# Editing a minibinder against an ABM domain-containing protein

Our target is an ABM domain-containing protein from the Terrabacteria group.

Target sequence: MFVRLVRFGFGTGKHAAAQALAAELVPAIGEQKGCNHVSFFGNEDDGEYGLVVHWETKADADAAAAVIQPRLQAGLAGNVQAFPHIHLFEVIESRP

Starting binder, our first template: SSEKIEKIKKKLLKRFKKVFKKAARSMKASGASDEKIEEKFSKLYTKAKKEIKKVFSKNGASEKEIEEAIQEVLNIAISIFFND

The predicted pose of the binder on its target:
């Protein structure tokens, strides 16, 4: 099982843009093969947002990236001021 | 002219794309973690942004043209990170 973590700084005042991106990405990611859970999160006070996706396999995570990338790129474009933090982790331990 | 700015942008973006691709492939081949690759990309993007601002301003580009070029570099970097 794998977790993809994406963190991005929209900055304060862009919460509506973050909500719009979440509405676009969460359903699309949830439809991908091997997606066990997806959460879009943020802190409006500091303008930091993120996305965590649980994948059954690394291959599922890799395949989904190609489908989701255009939407992620479009949503980040014009809203972030630095390269986002993007990383895939293997799950060591988890509980429901 | 805007034609001059577009030619300059095309050359810069092509060079930046090669830099990002080379860094990703080299670092992956040497076993670098995604975190280290992301740190390198962040530094490369910061350098690319500074160079675009400098070169475009020197050649009379508008703020809109500068912002659009910076967005294009960011999109290129994100695309390469996901796909290379």
């Amino acid at each position: 099982m794998f977790v993809r973590l994406v963190r991005f700084g929209f900055g304060t005042g862009k919460h509506a843009a973050a909500q719009a991106l979440a509405a676009e990405l969460v359903p699309a990611i949830g439809e991908q093969k091997g997606c066990n859970h997806v959460s879009f999160f943020g802190n409006e006070d500091d303008g930091e947002y993120g996305l965590v996706v649980h994948w059954e396999t690394k291959a599922d995570a890799d395949a989904a990236a190609a489908v989701i990338q255009p939407r992620l790129q479009a949503g980040l474009a014009g809203n972030v001021q630095a390269f986002p933090h993007i990383h895939l982790f293997e799950v060591i331990e988890s509980r429901p | 002219s805007s034609e001059k700015i577009e030619k300059i942008k095309k050359k810069l973006l092509k060079r930046f794309k090669k830099v990002f691709k080379k860094a990703a492939r080299s670092m992956k081949a040497s076993g670098a973690s995604d975190e280290k690759i992301e740190e390198k990309f962040s530094k490369l993007y910061t350098k690319a942004k500074k160079e675009i601002k400098k070169v475009f301003s020197k050649n009379g580009a508008s703020e809109k043209e500068i912002e659009e070029a910076i967005q294009e570099v960011l999109n290129i970097a994100i695309s390469i990170f996901f796909n290379d």

Everything that follows is computed, not measured: a model predicts each structure, and each effect comes from comparing how the model scores the interface before and after a change.

## Step 1: Glu67 to Arg

The first replacement puts arginine in place of Glu67, on the binder's third helix. Predicted affinity is essentially unchanged, and the template stays as it is. Glu67 has no lasting contact with the target, and neither does Arg67. The side chain goes from negative to positive, but with no target residue close by, the new charge probably has little to act on.

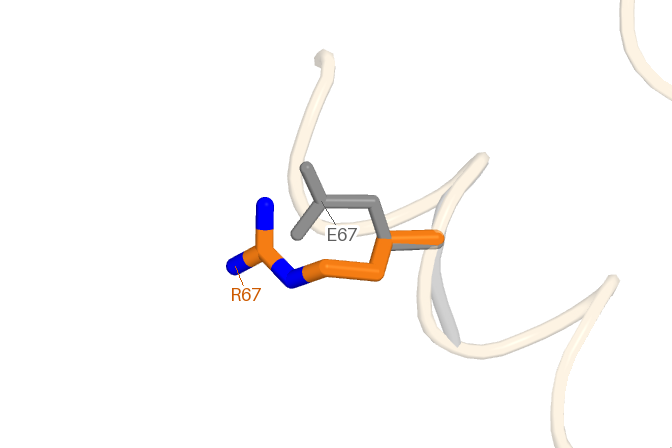
Glu67 to Arg, with the old side chain in gray, the new one in orange and the target in blue; no target residue is close enough to be drawn. Here and below, any dashes link polar atoms that lie close in one sampled model; the text follows the consensus of the predictions, so the two can differ.

## Step 2: Asp34 to Glu, Ala77 to Phe, Phe82 to Ile

Three replacements arrive together here, one on the second helix and two on the third. The combination is predicted to weaken binding, so the template is kept. In that template, Asp34 only grazes the target's Ile86 and Leu88, Ala77 rests against Phe83, and Phe82 sits among Gln69, Leu72 and Ile86. The model doesn't settle on a reliable placement for the changed binder, so we can't read its new contacts. Perhaps the exchange of a small residue for a large one at 77, and of an aromatic ring for a smaller side chain at 82, disturbs the packing. The trio can't tell us which change matters.

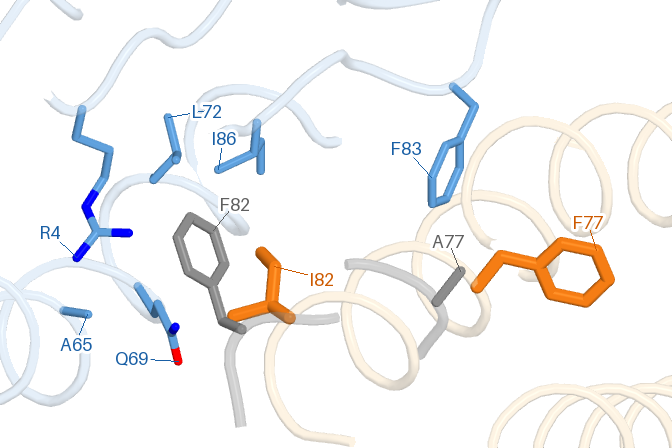
Phe82 to Ile and Ala77 to Phe, near the target's Arg4, Ala65, Gln69, Leu72, Phe83 and Ile86.

## Step 3: Asp34 to His, Ala77 to Arg, Phe82 to Met

The same three positions change again, with different side chains. Binding is again predicted to be weaker, and we return to the unchanged template. The old contacts are those we have just seen: a light touch from Asp34, Ala77 against the target's Phe83, and Phe82 in its largely greasy surroundings. Once more the new placement is too uncertain to interpret. Arginine at 77 is both large and charged, which may suit a spot beside a phenylalanine poorly, but the other two replacements could be just as responsible.

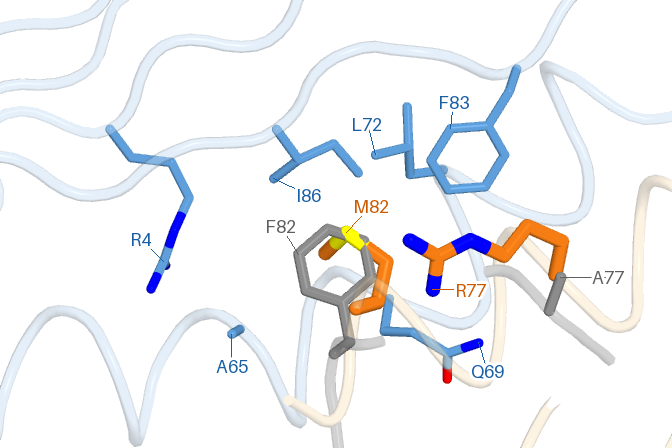
Phe82 to Met and Ala77 to Arg, near the target's Arg4, Ala65, Gln69, Leu72, Phe83 and Ile86.

## Step 4: Asp34 to Glu, Glu38 to Lys, Phe81 to Tyr

Now two replacements on the second helix join one on the third. Predicted affinity is lower, and the template doesn't move. Before the change, Glu38 lies against the target's Phe83 and His85 and hydrogen-bonds to His85, while Phe81 packs with Phe83 and Ile86. Afterwards the model offers no dependable pose. Lysine reverses the charge at 38, which could cost the bond to His85. Tyrosine also brings a polar group to a hydrophobic contact, so the blame remains shared.

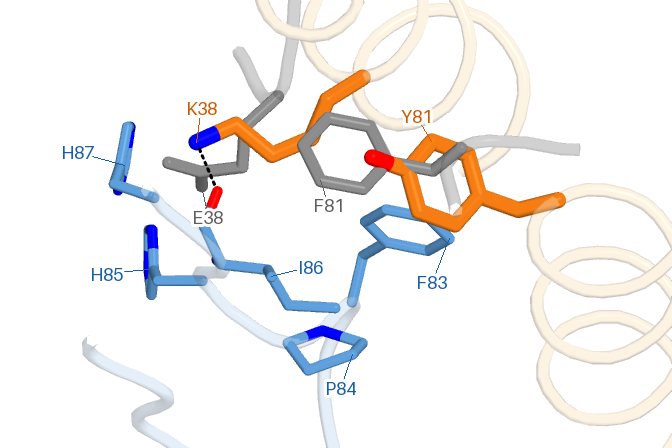
Glu38 to Lys and Phe81 to Tyr, near the target's Phe83, Pro84, His85, Ile86 and His87.

## Step 5: Ala77 to Trp

This time position 77 changes alone, from alanine to tryptophan. The replacement is predicted to weaken binding, and alanine stays in the template. Ala77 is a small residue nestled against the target's Phe83. With tryptophan the pose becomes unreliable, so there are no new contacts to trust. Size is the likely problem: tryptophan is far bulkier than alanine, and there may be no room for it here.

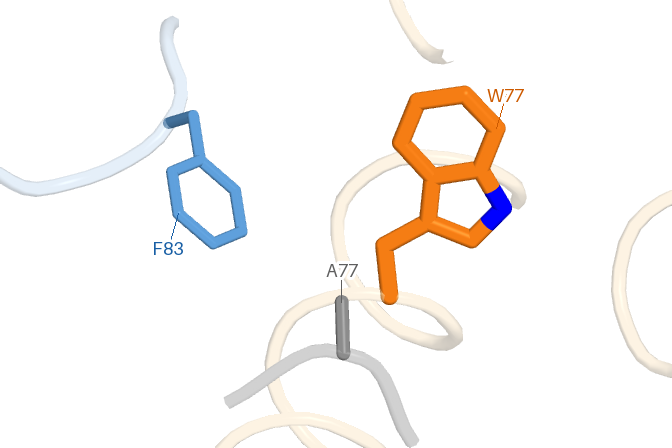
Ala77 to Trp, near the target's Phe83.

## Step 6: Ser42 to Leu

Ser42, on the second helix, becomes leucine. Predicted affinity falls, and serine is retained. The original side chain makes only a slight contact with the target's Phe83. One might expect a greasy leucine to enjoy a phenylalanine, yet the model can't place the new binder with confidence. Leucine is larger as well as less polar, and the extra bulk may be unwelcome at this edge.

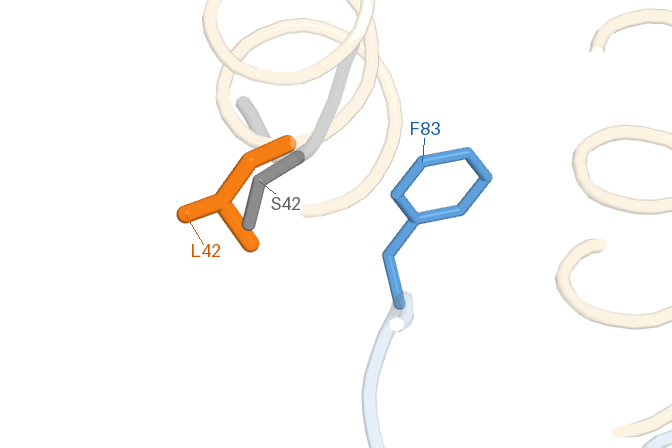
Ser42 to Leu, near the target's Phe83.

## Step 7: Glu35 to Asp, Phe41 to Tyr, Gln71 to Ser

Three replacements again: two on the second helix, one on the third. Taken together they leave predicted affinity about where it was, and the template carries on unchanged. Asp35 still meets the target's His87, as Glu35 does, and Tyr41 still lies against Phe83, as Phe41 does. Ser71, however, loses the contact that Gln71 has with Gly78. The first two swaps keep the charge and the aromatic ring, which may be why so little shifts, though small effects could also be cancelling out.

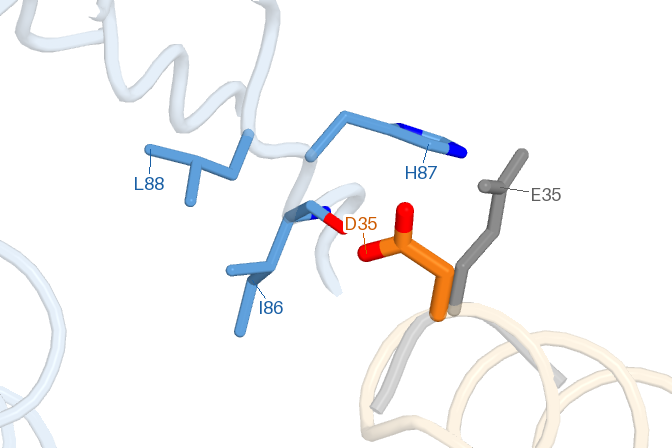
Glu35 to Asp, near the target's Ile86, His87 and Leu88.

## Step 8: Asn75 to Asp, Ala77 to Leu, Ile78 to Leu

All three replacements here sit on the third helix. The set is predicted to strengthen binding, and it becomes the new template. Asp75 keeps Asn75's contact with the target's Ala77 and adds a hydrogen bond to the backbone of Gly78. Leu77 stays against Phe83, as Ala77 did. Leu78 keeps Phe83 and Pro84 but trades Gln73 for Leu76, a more hydrophobic neighbor. Elsewhere, the binder's Glu38 gains a hydrogen bond to His87, and Tyr45 gains one to the backbone of Gln81. These additions plausibly help, but we can't divide the credit among the three changes.

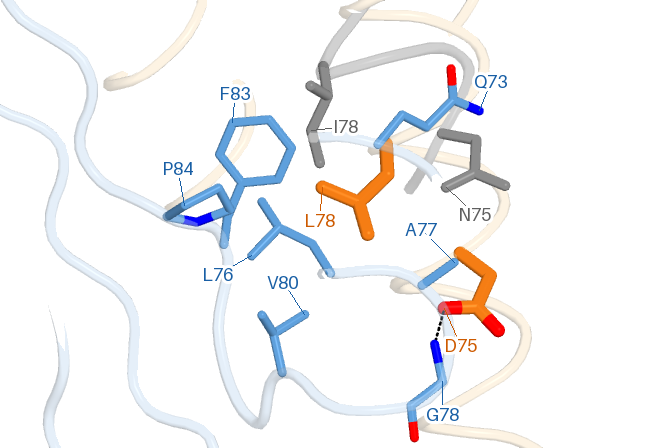
Ile78 to Leu and Asn75 to Asp, near the target's Gln73, Leu76, Ala77, Gly78, Val80, Phe83 and Pro84.

## Step 9: Glu35 to Asp, Leu74 to Met, Leu78 to Met

From the new template, aspartate returns at 35 and methionine enters at 74 and 78. Binding is predicted to weaken, so none of the three is carried forward. Asp35 still touches the target's His87, and Met78 keeps all of Leu78's neighbors. Met74 holds on to Val80, Ala82 and Phe83 but lets go of Gln81. Nearby, Tyr45 loses its packing with Ala82, and Gln71 loses a hydrogen bond to the backbone of Val80. Those losses may explain the drop, though not which replacement causes it.

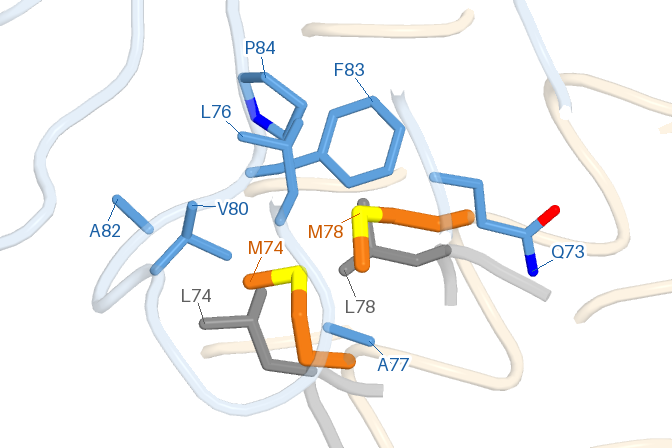
Leu78 to Met and Leu74 to Met, near the target's Gln73, Leu76, Ala77, Val80, Ala82, Phe83 and Pro84.

## Step 10: Ser62 to Thr

Ser62 lies in a loop, and here it becomes threonine. Predicted affinity barely changes, and the template keeps its serine. Neither side chain has a stable contact with the target. The two residues are also alike, both small and polar, so a quiet result is no surprise.

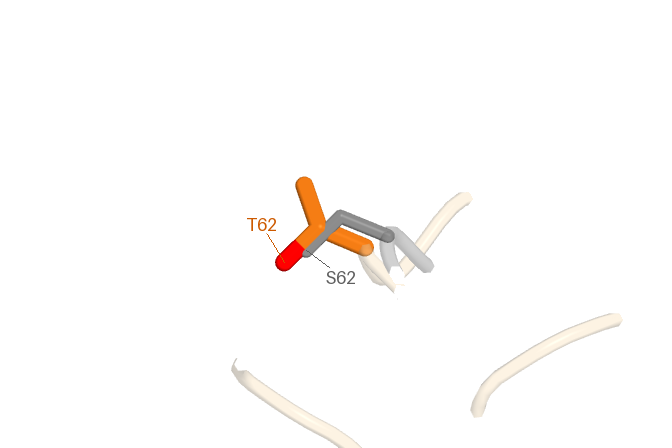
Ser62 to Thr; no target residue is close enough to be drawn.

## Step 11: Glu35 to Met

Glu35 now changes by itself, to methionine. The prediction is roughly level with the template, which keeps glutamate. Both side chains lie against the target's His87. Methionine gives up the negative charge, so in this template the charge seems to add little beyond the contact itself.

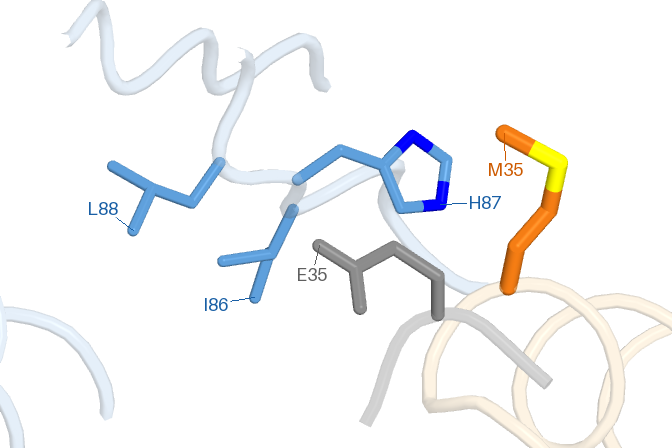
Glu35 to Met, near the target's Ile86, His87 and Leu88.

## Step 12: Glu38 to Ala

At position 38, glutamate gives way to alanine. This is predicted to strengthen binding, and alanine enters the template. On paper it looks like a bad trade. Glu38 packs with the target's Phe83 and His85 and hydrogen-bonds to His85 and His87, whereas Ala38 merely rests on Ile86. Gln71, Asp75 and Phe82 each lose a contact too. The one gain is a salt bridge between the binder's Glu35 and the target's Arg4. That pairing of opposite charges may help, but the contacts don't fully explain the improvement.

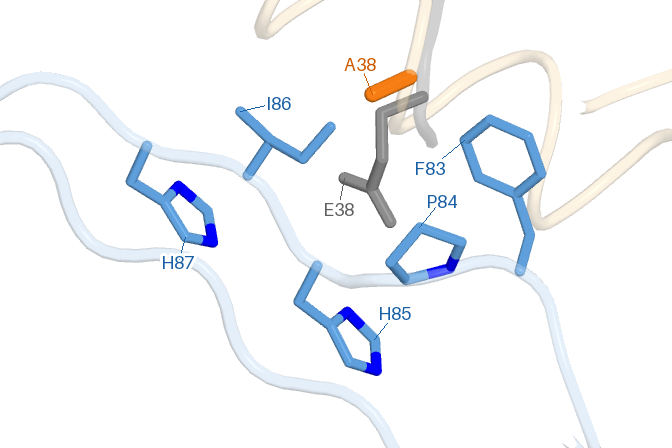
Glu38 to Ala, near the target's Phe83, Pro84, His85, Ile86 and His87.

## Step 13: Asn83 to Leu

Near the end of the third helix, Asn83 becomes leucine. Predicted affinity is far higher, and Leu83 joins the template. Asn83 makes a hydrogen bond to the target's Gln73. Leu83 gives that up and packs against Pro70 and Gln73 instead. Around it, Asp75 and Leu78 both reach the target's Ala77, and Phe82 reaches Pro84. A nonpolar side chain is a natural partner for proline, and this is probably part of the gain.

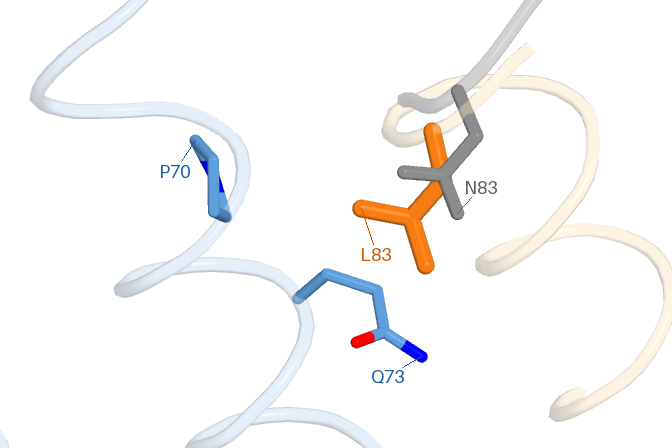
Asn83 to Leu, near the target's Pro70 and Gln73.

## Step 14: Ala38 to Leu

Back at position 38, the new alanine is replaced with leucine. Binding is predicted to be much weaker, and alanine stays. Both residues touch the target's Phe83 and Ile86, so the difference lies around them. Glu35 swaps its salt bridge with Arg4 for a hydrogen bond to His87, Leu78 loses Ala77, and Phe81 loses Ile86. Leucine's greater size probably pushes these neighbors out of place.

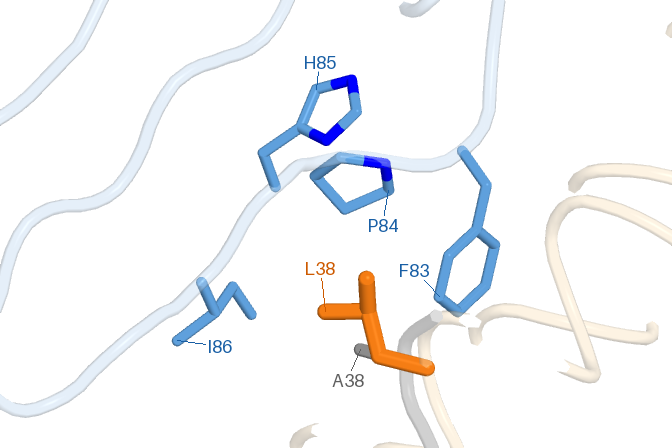
Ala38 to Leu, near the target's Phe83, Pro84, His85 and Ile86.

## Step 15: Leu77 to Ala

Here Leu77 reverts to the alanine of the starting binder. Predicted affinity hardly differs, and the template retains leucine. Either residue packs against the target's Phe83. Glu35 picks up a contact with Ile86 while Leu78 drops Ala77. Both side chains are nonpolar, and the smaller one seems to serve about as well.

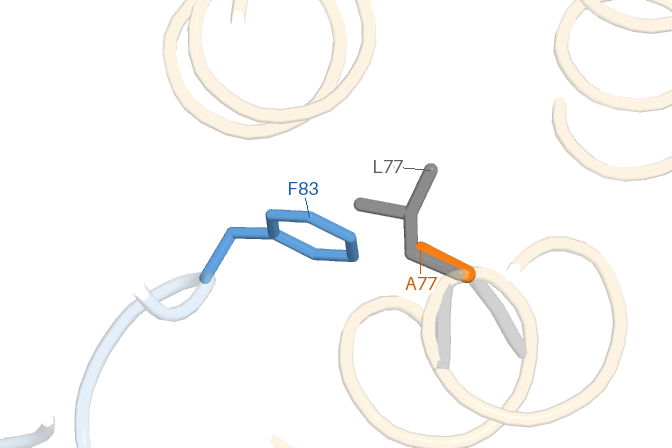
Leu77 to Ala, near the target's Phe83.

## Step 16: Asp34 to Ile

Last comes Asp34, replaced with isoleucine. The prediction stays about level, and aspartate remains. Asp34 brushes the target's Gln69, and Ile34 brushes Ala65 as well. Glu35 gains Ile86, while Asp75 loses Ala77. With such slight contact at 34, even a switch from charged to greasy appears to matter little.

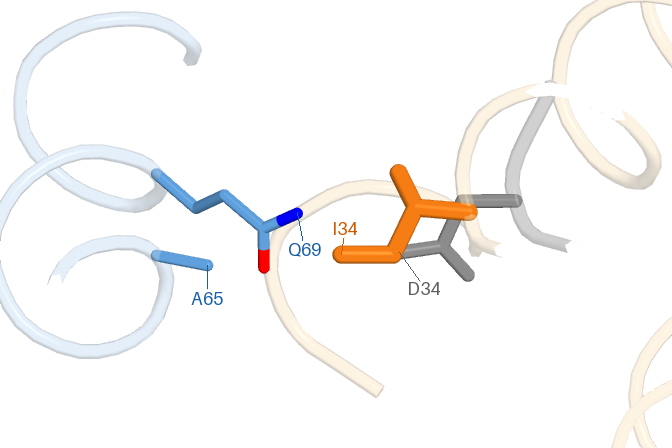
Asp34 to Ile, near the target's Ala65 and Gln69.

## Where the design ends up

The best design is the template from step 13. It carries Ala38, Asp75, Leu77, Leu78 and Leu83, and its predicted affinity is far higher than the starting binder's.

Final binder: SSEKIEKIKKKLLKRFKKVFKKAARSMKASGASDEKIAEKFSKLYTKAKKEIKKVFSKNGASEKEIEEAIQEVLDILLSIFFLD

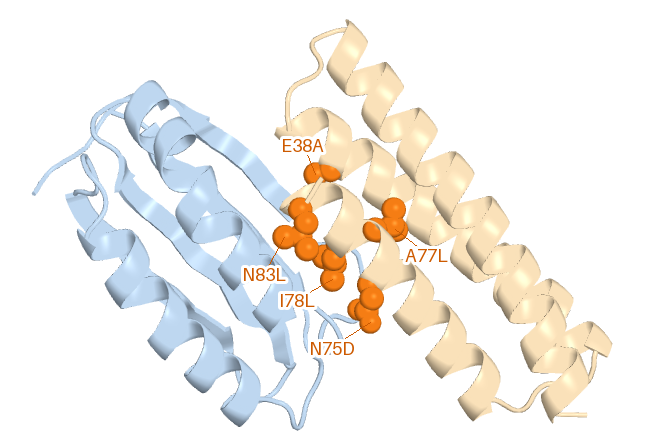
The whole final complex, with the target in pale blue, the binder in pale orange and the side chains that differ from the start as orange spheres.

## What this target wants from a binder

The predictions favor a mostly hydrophobic third helix. Leu74, Leu77, Leu78, Phe81 and Phe82 gather around the target's Phe83 and its neighbors, and Leu83 extends that surface to Pro70 and Gln73. Leucine at 83 is the clearest single gain.

Position 77 calls for a modest nonpolar residue: alanine and leucine come out about equal, while tryptophan alone is unfavorable. At 38, small is best, with alanine predicted to beat both glutamate and leucine. Serine is preferred to leucine at 42.

Polar groups have their place around the rim. In the final model, Asp75 and Tyr45 hydrogen-bond to the target's backbone, and Glu35 pairs with Arg4, although methionine at 35 did about as well in an earlier template. An aromatic residue suits position 41, where tyrosine was tolerated alongside other changes.

Some lessons stay tentative. Replacements at 74, 81 and 82 were tried only in losing groups, so keeping leucine, phenylalanine and phenylalanine there is the cautious choice, not a proven need. Positions 34, 62 and 67 offer little leverage. Above all, the predictions advise against bulk where the helices sit close to Phe83, and against judging a replacement only by the contacts it makes itself.